Reading a nanobody interface on a dual specificity phosphatase

The target is a dual specificity protein phosphatase from a frog or toad, possibly a single domain of it: MNMEGETASNISQSGKEQSLTDIGYTLEELQTLLNSRRTSFSHRVDEVWPNLFLGDLATANNRYELWKMGITHILNAAHGNRFCEGSSDFYSASISYYGVPAYDVPDFDMSQYFNSASQFIHRALNTSGARLLVHCIVGISRSATLVLAYLMIHHQMTLTQAIQKVQENRWVSPNHGFLRQLLKLDGELRKSRNIQR

The starting binder is a nanobody: EVQLVESGGGLVQAGGSLRLSCVASGISLDDLVPAWYRQPPGNERDWVATIDDETIYYADSVKGRFTVSRDNAKNTLYLQMNSLEPEDTATYYCWDFVNPIWGQGTLVTVSS

The predicted pose of the binder on its target:
């Protein structure tokens, strides 16, 4: 059981809403949550939050499709990857681009980008007319991790709430290392918010 | 031209095993991010498994029963399917996220 953050009550069978919210998830429980739904990619790209799109490399490389979607901002979570052509030079000057050079492996420290990526997403979505694509190669792990962090940081979601929100529209499955990093963020945010009260 | 060709489908009894192959041509398997999908009769394509870097992802419905592997010398991706159930009946497709192409599919029928 993940005991990060404040627990309003001890583990109890009767304290249902409080105990579920205050009991952290283990990595295995998160992986079960992620895999408990039908696991089909509906589309190569999905709108997972207003004006926020999560997608794969095929979408990101298709500049015509991006134009049709009205994309104005791109966060590439596989920046510099040998498969990715996306960069500030690849897109027109009118596209705001932010590259995160992440690898989809458990020991990659994605958390070093949580704040900067979340700020880029936040600023984009607070720009009138903006539509943002966050992508990697597959669109289920690296890019999903950064979107989950954004929802947790800027919309006060727990990790499980953020996962459920995104999975209304797209199946995602960050690798187990990224899940651990998101769990750590979840605990830190919970502490910070309880202290500030 | 980059092509993906699936093979190895057929009729198998419930509880049986089958191995599917996806041969890539026109590009090295090392230059792909491959996935397996399946389309049950009369239904949409469902994701089965994906390899990205070191991480292999499986749909919950196949986890523990299916294994993805690759043989770079043969430029081939494999799907080993064990403990097959009638619900696994589908046309199985190979897909690449780098070059967004589908193979032509191979039919697997699992009889009860």

Numbering runs sequentially along each chain, without an antibody scheme. The target site lies mostly in loops and mixes hydrophobic residues (L57, F83, V105, I137, V138, I140) with charged ones (R38, R44, D56, R82, D104). The binder meets it with its framework and three variable loops, CDR1 to CDR3.

All structures and changes in binding here come from a computer model, and none is measured. Each mutant is built on, and compared with, the best design so far, called the incumbent. Edited positions always belong to the binder.

Q: What happens with two CDR2 edits, D to S at position 52 and Y to S at position 57? D52 packs against target V138 and forms a salt bridge with R142, but lies near the like-charged D104. Y57 hydrogen-bonds to target D104 and S141 and rests on I140 and N175.

A: The mutant outperforms the start in silico and becomes the incumbent. The pose shifts: S52 grazes target N81 and I137, S57 keeps a hydrogen bond to D104, and binder D53 settles against target R82. Less charge repulsion and less bulk may both help, but their effects cannot be separated.

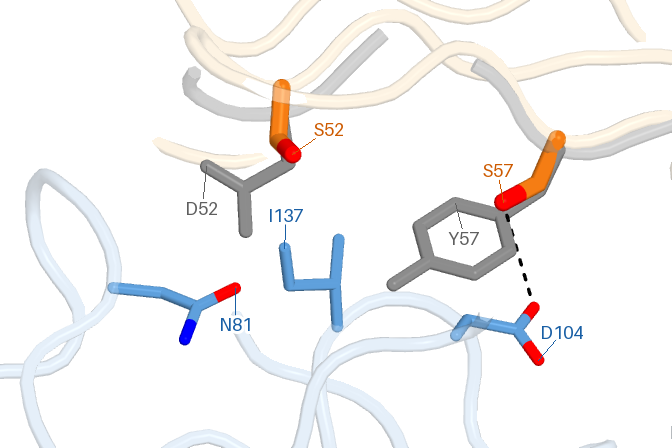
Y to S at 57 and D to S at 52 near target N81, D104 and I137, with the old binder laid onto the new pose (old side chains gray, new orange, target residues blue). Each close-up shows one of several predicted models, with close polar atoms joined by dashes; a bond that most other predictions lack is treated as absent in the text.

Q: How about D to Q at position 30 in CDR1, with V to A at position 98 in CDR3? D30 makes a backbone hydrogen bond to target R82, and V98 leans on target F83.

A: This pair underperforms in silico. Both contacts survive, so they do not explain the result. Losing a negative charge near arginine, or some hydrophobic surface against F83, could be responsible.

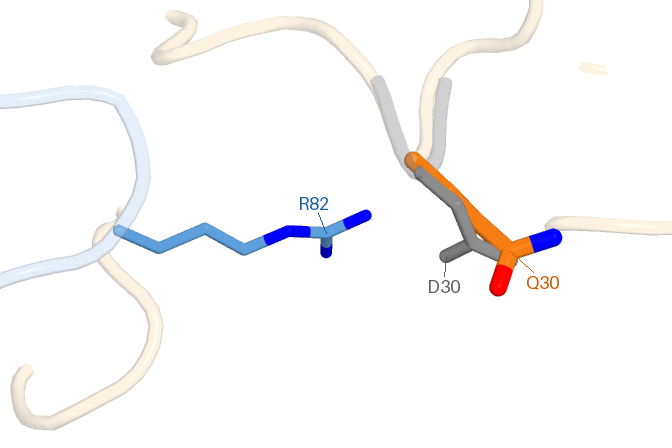
D to Q at 30, with target R82.

Q: What follows from L to K at position 32 in CDR1 and D to Y at position 53 in CDR2? L32 brushes target F83, while D53 lies against target R82.

A: In silico the mutant underperforms badly, and the model cannot place it reliably. Lysine might be unwelcome near the positive R82, or L32 might support its own loop. Tyrosine could also be at fault.

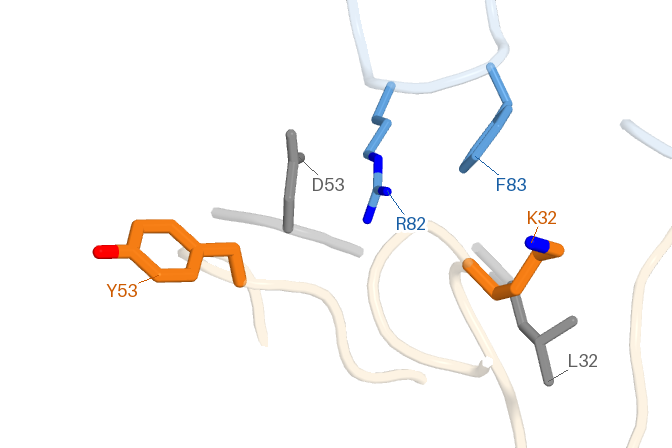
D to Y at 53 and L to K at 32, laid onto the earlier pose beside target R82 and F83.

Q: What about D to N at position 31 in CDR1 and D to W at position 53? D31 forms a salt bridge with target R82, which D53 also touches.

A: The mutant outperforms in silico, and both edits carry forward in the new incumbent. N31 only skims target R82 and F83, but W53 packs against both. Binder E54 gains contact with target N81 and a hydrogen bond to the R82 backbone, while binder T50 leaves target V138. Tryptophan's broad ring suits arginine and phenylalanine neighbours, which may more than repay the lost salt bridge.

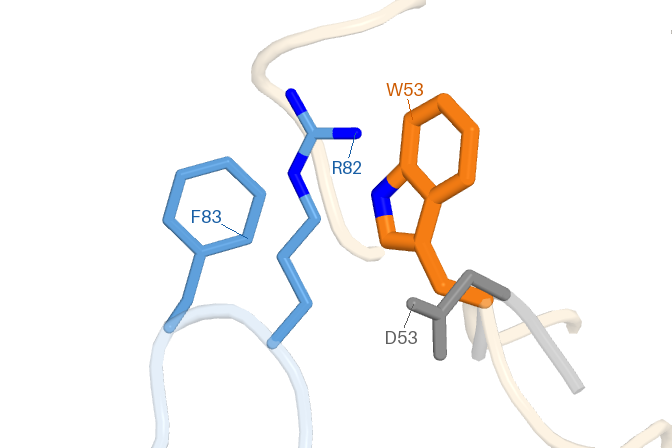
D to W at 53, with target R82 and F83.

Q: How does the binder respond to S to Y at position 57 and V to L at position 98? S57 hydrogen-bonds to target D104, and V98 rests on target F83.

A: It underperforms by a wide margin in silico. Y57 touches D104 without the hydrogen bond, and L98 still meets F83. Binder E54 loses its contacts with target N81, R82 and Y103, suggesting that added bulk displaces CDR2.

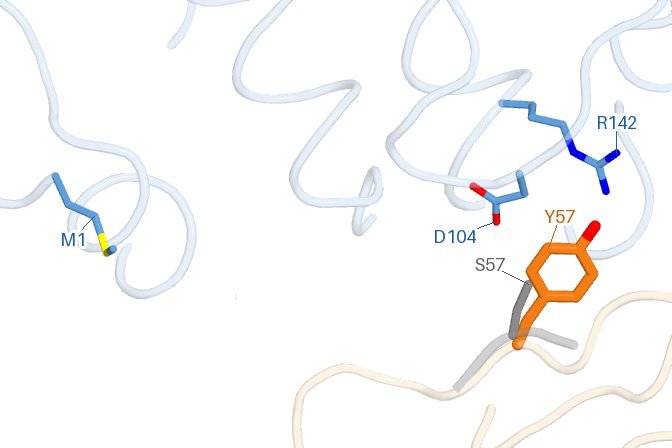
S to Y at 57, with target M1, D104 and R142.

Q: What comes of S to Y at position 52, with P to D at position 100 in CDR3? S52 has only slight contact with target I137, and P100 sits against target A58.

A: No dependable pose emerges, and the mutant underperforms heavily in silico. Tyrosine may crowd CDR2, while aspartate replaces a rigid, nonpolar contact with a charge. Either could matter.

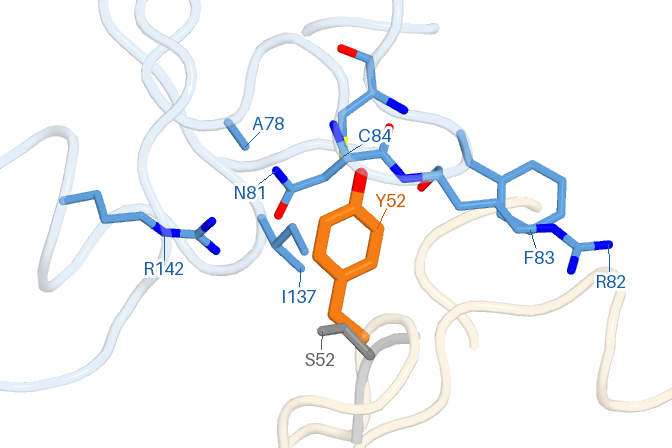
S to Y at 52, laid onto the earlier pose near target N81, R82, F83 and I137.

Q: In CDR3, what is the effect of F to Y at position 97 and V to L at position 98? F97 packs against target D56, L57, I137 and V138, and V98 against F83.

A: The mutant severely underperforms in silico, with its placement left uncertain. Tyrosine adds a hydroxyl to a largely hydrophobic patch, where it may lack room or a good partner. Leucine may add to the cost.

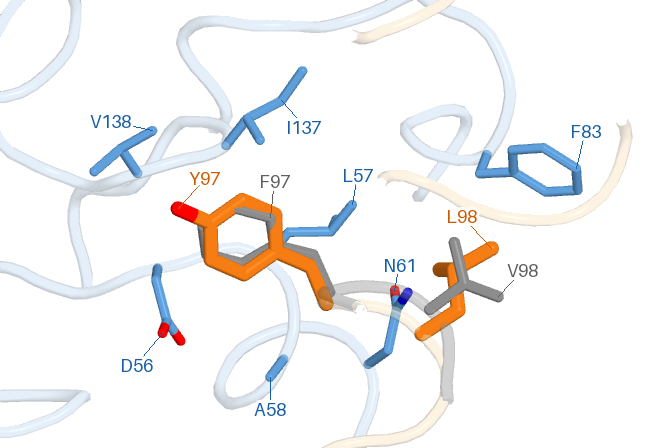
F to Y at 97 and V to L at 98, laid onto the earlier pose near target D56, L57, F83, I137 and V138.

Q: In CDR1, what about N to S at position 31 and V to I at position 33? N31 lightly touches target R82 and F83, and V33 packs against target F83 and I137.

A: The two designs perform about equally in silico, so the incumbent stays. S31 grazes F83, and I33 keeps both of valine's partners. In the framework, binder D60 gains a hydrogen bond to target S173 while binder D46 loses its salt bridge with target R38, perhaps an even trade.

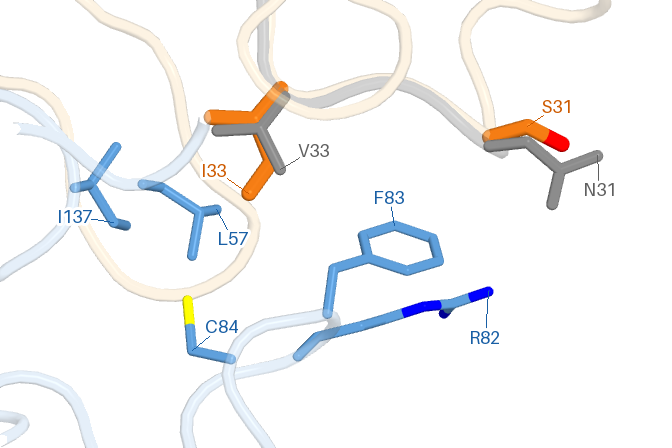
V to I at 33 and N to S at 31, with target L57, R82, F83 and I137.

Q: What if S to Y at position 52 accompanies W to D at position 53? S52 skims target I137, while W53 covers target R82 and F83.

A: In silico, this combination underperforms. Y52 packs against target N81, R82 and I137 and hydrogen-bonds to the R82 backbone, and D53 forms a salt bridge with R82. Binder W47 and T50 gain contacts too. However, position 53 loses target F83, binder V33 loses target I137, and binder E54 loses target N81 and R82. The new contacts apparently fail to compensate.

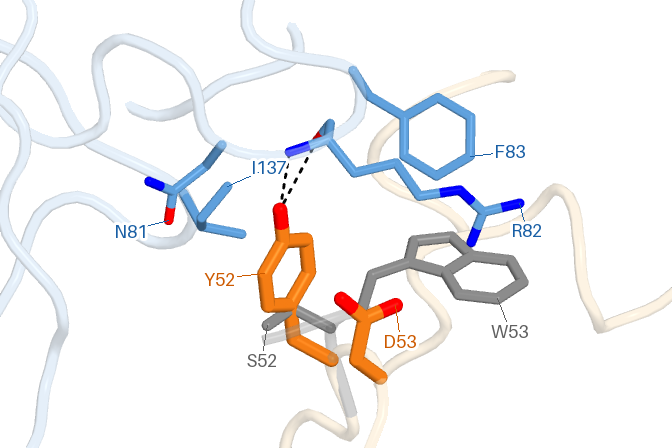
S to Y at 52 and W to D at 53, with target N81, R82, F83 and I137.

Q: How do S to Y at position 52 and F to Y at position 97 fare together? S52 brushes target I137, which F97 contacts along with D56, L57 and V138.

A: They underperform sharply in silico, leaving no trustworthy pose. Both enlarge residues next to target I137, so crowding is plausible, though unconfirmed.

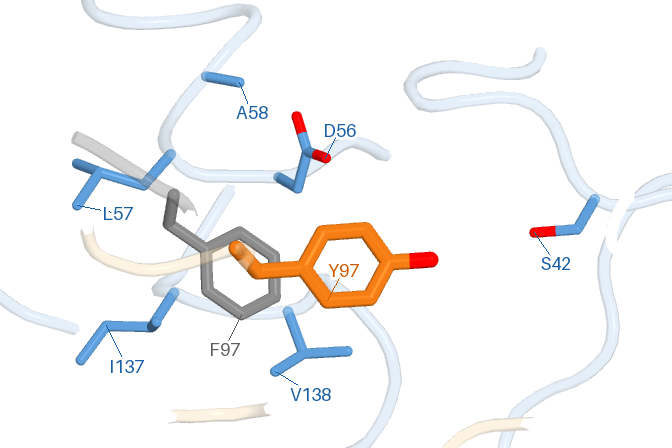
F to Y at 97, with target D56, L57, I137 and V138.

Q: And N to D at position 31, paired with S to Y at position 52? N31 lies at the edge of target R82 and F83, and S52 at the edge of I137.

A: The mutant underperforms greatly in silico and has no reliable placement. Aspartate at 31 belongs to earlier designs that dock well, so suspicion falls on tyrosine. Y52 has a convincing pose only when W53 is replaced, hinting that the adjacent rings compete for space.

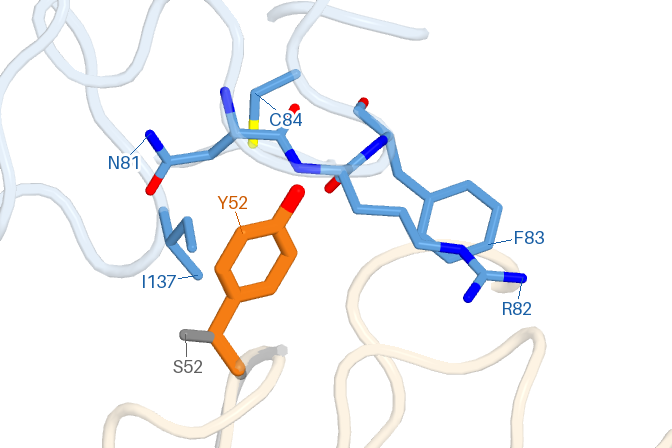
S to Y at 52, laid onto the earlier pose beside target N81, R82, F83 and I137.

Q: What results from S to Y at position 57 and F to Y at position 97? S57 hydrogen-bonds to target D104, while F97 sits among target D56, L57, I137 and V138.

A: The pair underperforms steeply in silico, and the pose moves. Y57 rests on D104 and I140 without the hydrogen bond, and Y97 loses L57. Binder W47 trades target V138 for W171, and binder E54 parts from target N81 and R82. The larger side chains seem to push the binder out of position.

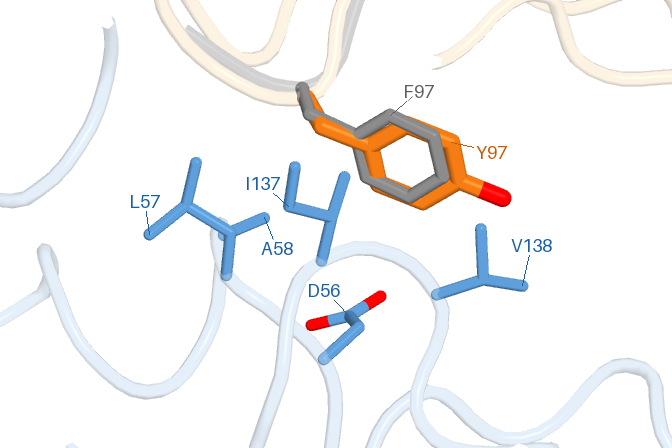
F to Y at 97, with target D56, L57, A58, I137 and V138.

Q: What happens with W to D at position 53 and V to L at position 98? Both original residues touch target F83, and W53 also touches R82.

A: The mutant underperforms in silico. D53 packs against target N81 and R82 and hydrogen-bonds to the R82 backbone, but misses F83, which L98 retains. Binder E54 loses target N81, R82 and Y103. Both mutants that remove W53 loosen E54, suggesting that the ring helps seat CDR2.

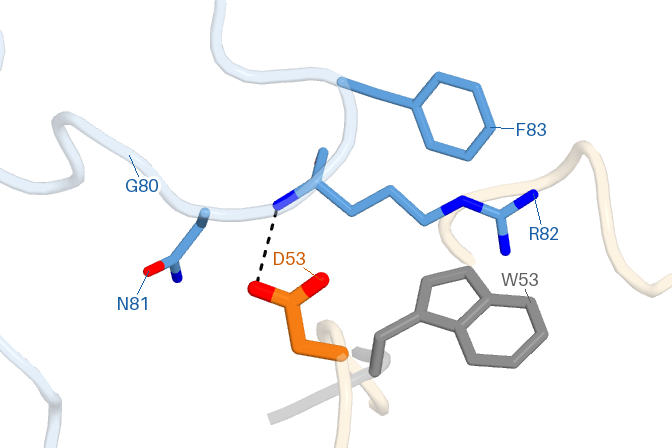
W to D at 53, with target N81, R82 and F83.

Q: How about V to I at position 33, with I to T at position 56 in CDR2? V33 meets target F83 and I137, whereas I56 has no consistent target partner.

A: In silico the mutant underperforms. I33 keeps both contacts and T56 makes no steady ones, but the bonds from binder S57 to target D104 and binder D46 to target R38 disappear. Since I33 is tolerated alongside S31, threonine is the likelier cause, perhaps by unsettling neighbouring S57.

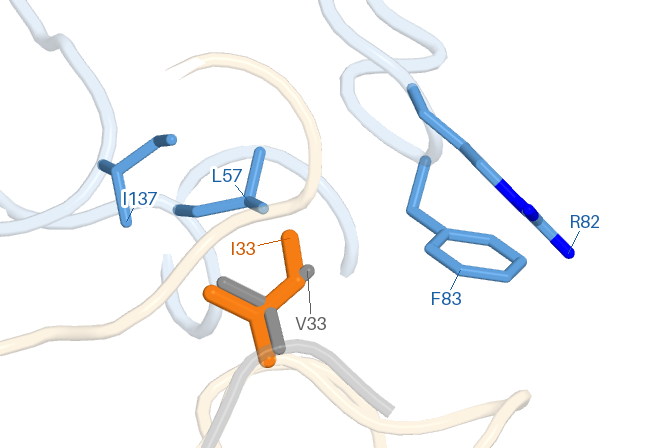
V to I at 33, with target L57, R82, F83 and I137.

Q: What follows from F to D at position 97 and V to L at position 98? F97 contacts target D56, L57, I137 and V138, and V98 contacts F83.

A: The mutant underperforms drastically in silico, and the model settles on no pose. Aspartate removes the ring and would put a negative charge among hydrophobic residues and beside target D56, a likely double penalty. Leucine's share is unknown.

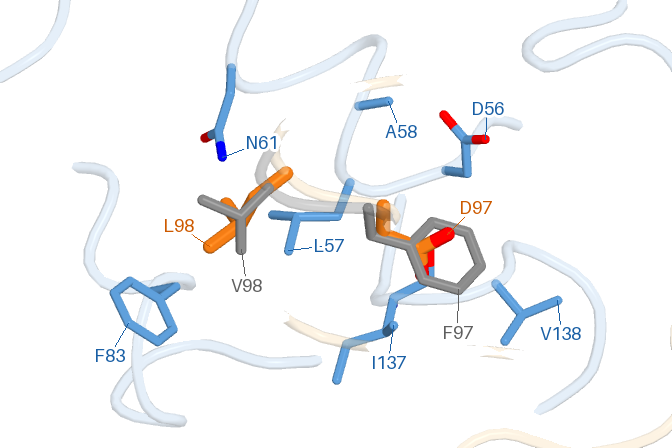
F to D at 97 and V to L at 98, laid onto the earlier pose near target D56, L57, F83, I137 and V138.

Q: What about D to W at position 30 and I to V at position 56? D30 has a backbone hydrogen bond to target R82, while I56 makes no lasting target contact.

A: This mutant underperforms by a large amount in silico. W30 keeps the bond and adds packing on R82, and V56 stays unengaged. Yet binder V33 loses target I137, binder W53 loses target F83, and binder E54 loses target N81. A second tryptophan at R82 may disturb the first, although valine could contribute.

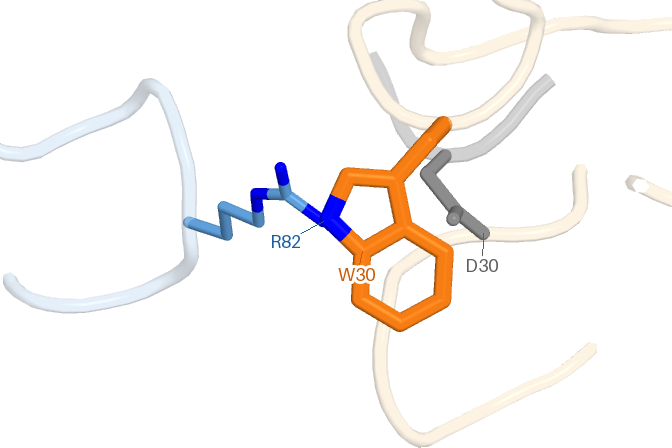
D to W at 30, with target R82.

The best design overall carries D to N at position 31, D to S at position 52, D to W at position 53 and Y to S at position 57. It far outperforms the start in silico, with a confidently predicted interface.

Its sequence is: EVQLVESGGGLVQAGGSLRLSCVASGISLDNLVPAWYRQPPGNERDWVATISWETISYADSVKGRFTVSRDNAKNTLYLQMNSLEPEDTATYYCWDFVNPIWGQGTLVTVSS

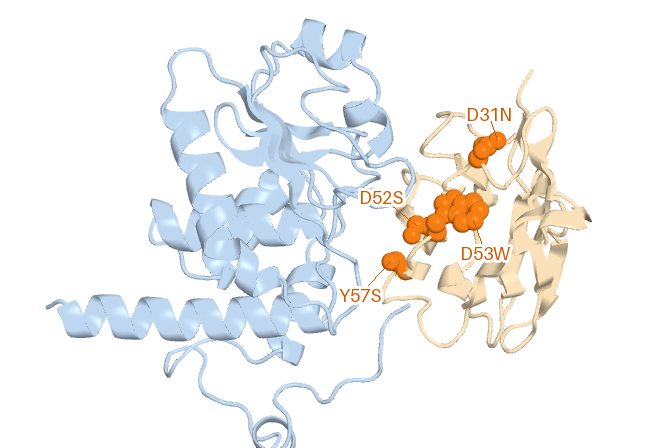
The whole final complex, with the target pale blue, the binder pale orange and side chains that differ from the start as orange spheres.

The predictions favor hydrophobic cover for this target's exposed nonpolar residues. Binder F97 fills the patch around target L57, I137 and V138, while binder W53 spans target R82 and F83. Modest side chains, binder V33 and V98, also meet F83, and binder P100 rests on target A58. From the framework, W47 covers target V138 and I140, and D46 pairs with target R38.

In CDR2, the predictions favor small polar residues at 52 and 57, with S57 hydrogen-bonding to target D104 and binder E54 held against target N81, Y103 and the R82 backbone. Binder positions 31 and 33 tolerate the conservative changes tried together.

Because edits come in pairs, individual blame remains an inference. Still, the predictions disfavor tyrosine at binder 52 or 57, tyrosine or aspartate at 97, aspartate in place of W53, and the tested replacements of D30, L32, I56, V98 and P100. An added salt bridge or ring contact is not expected to help if it loosens the packing already in place.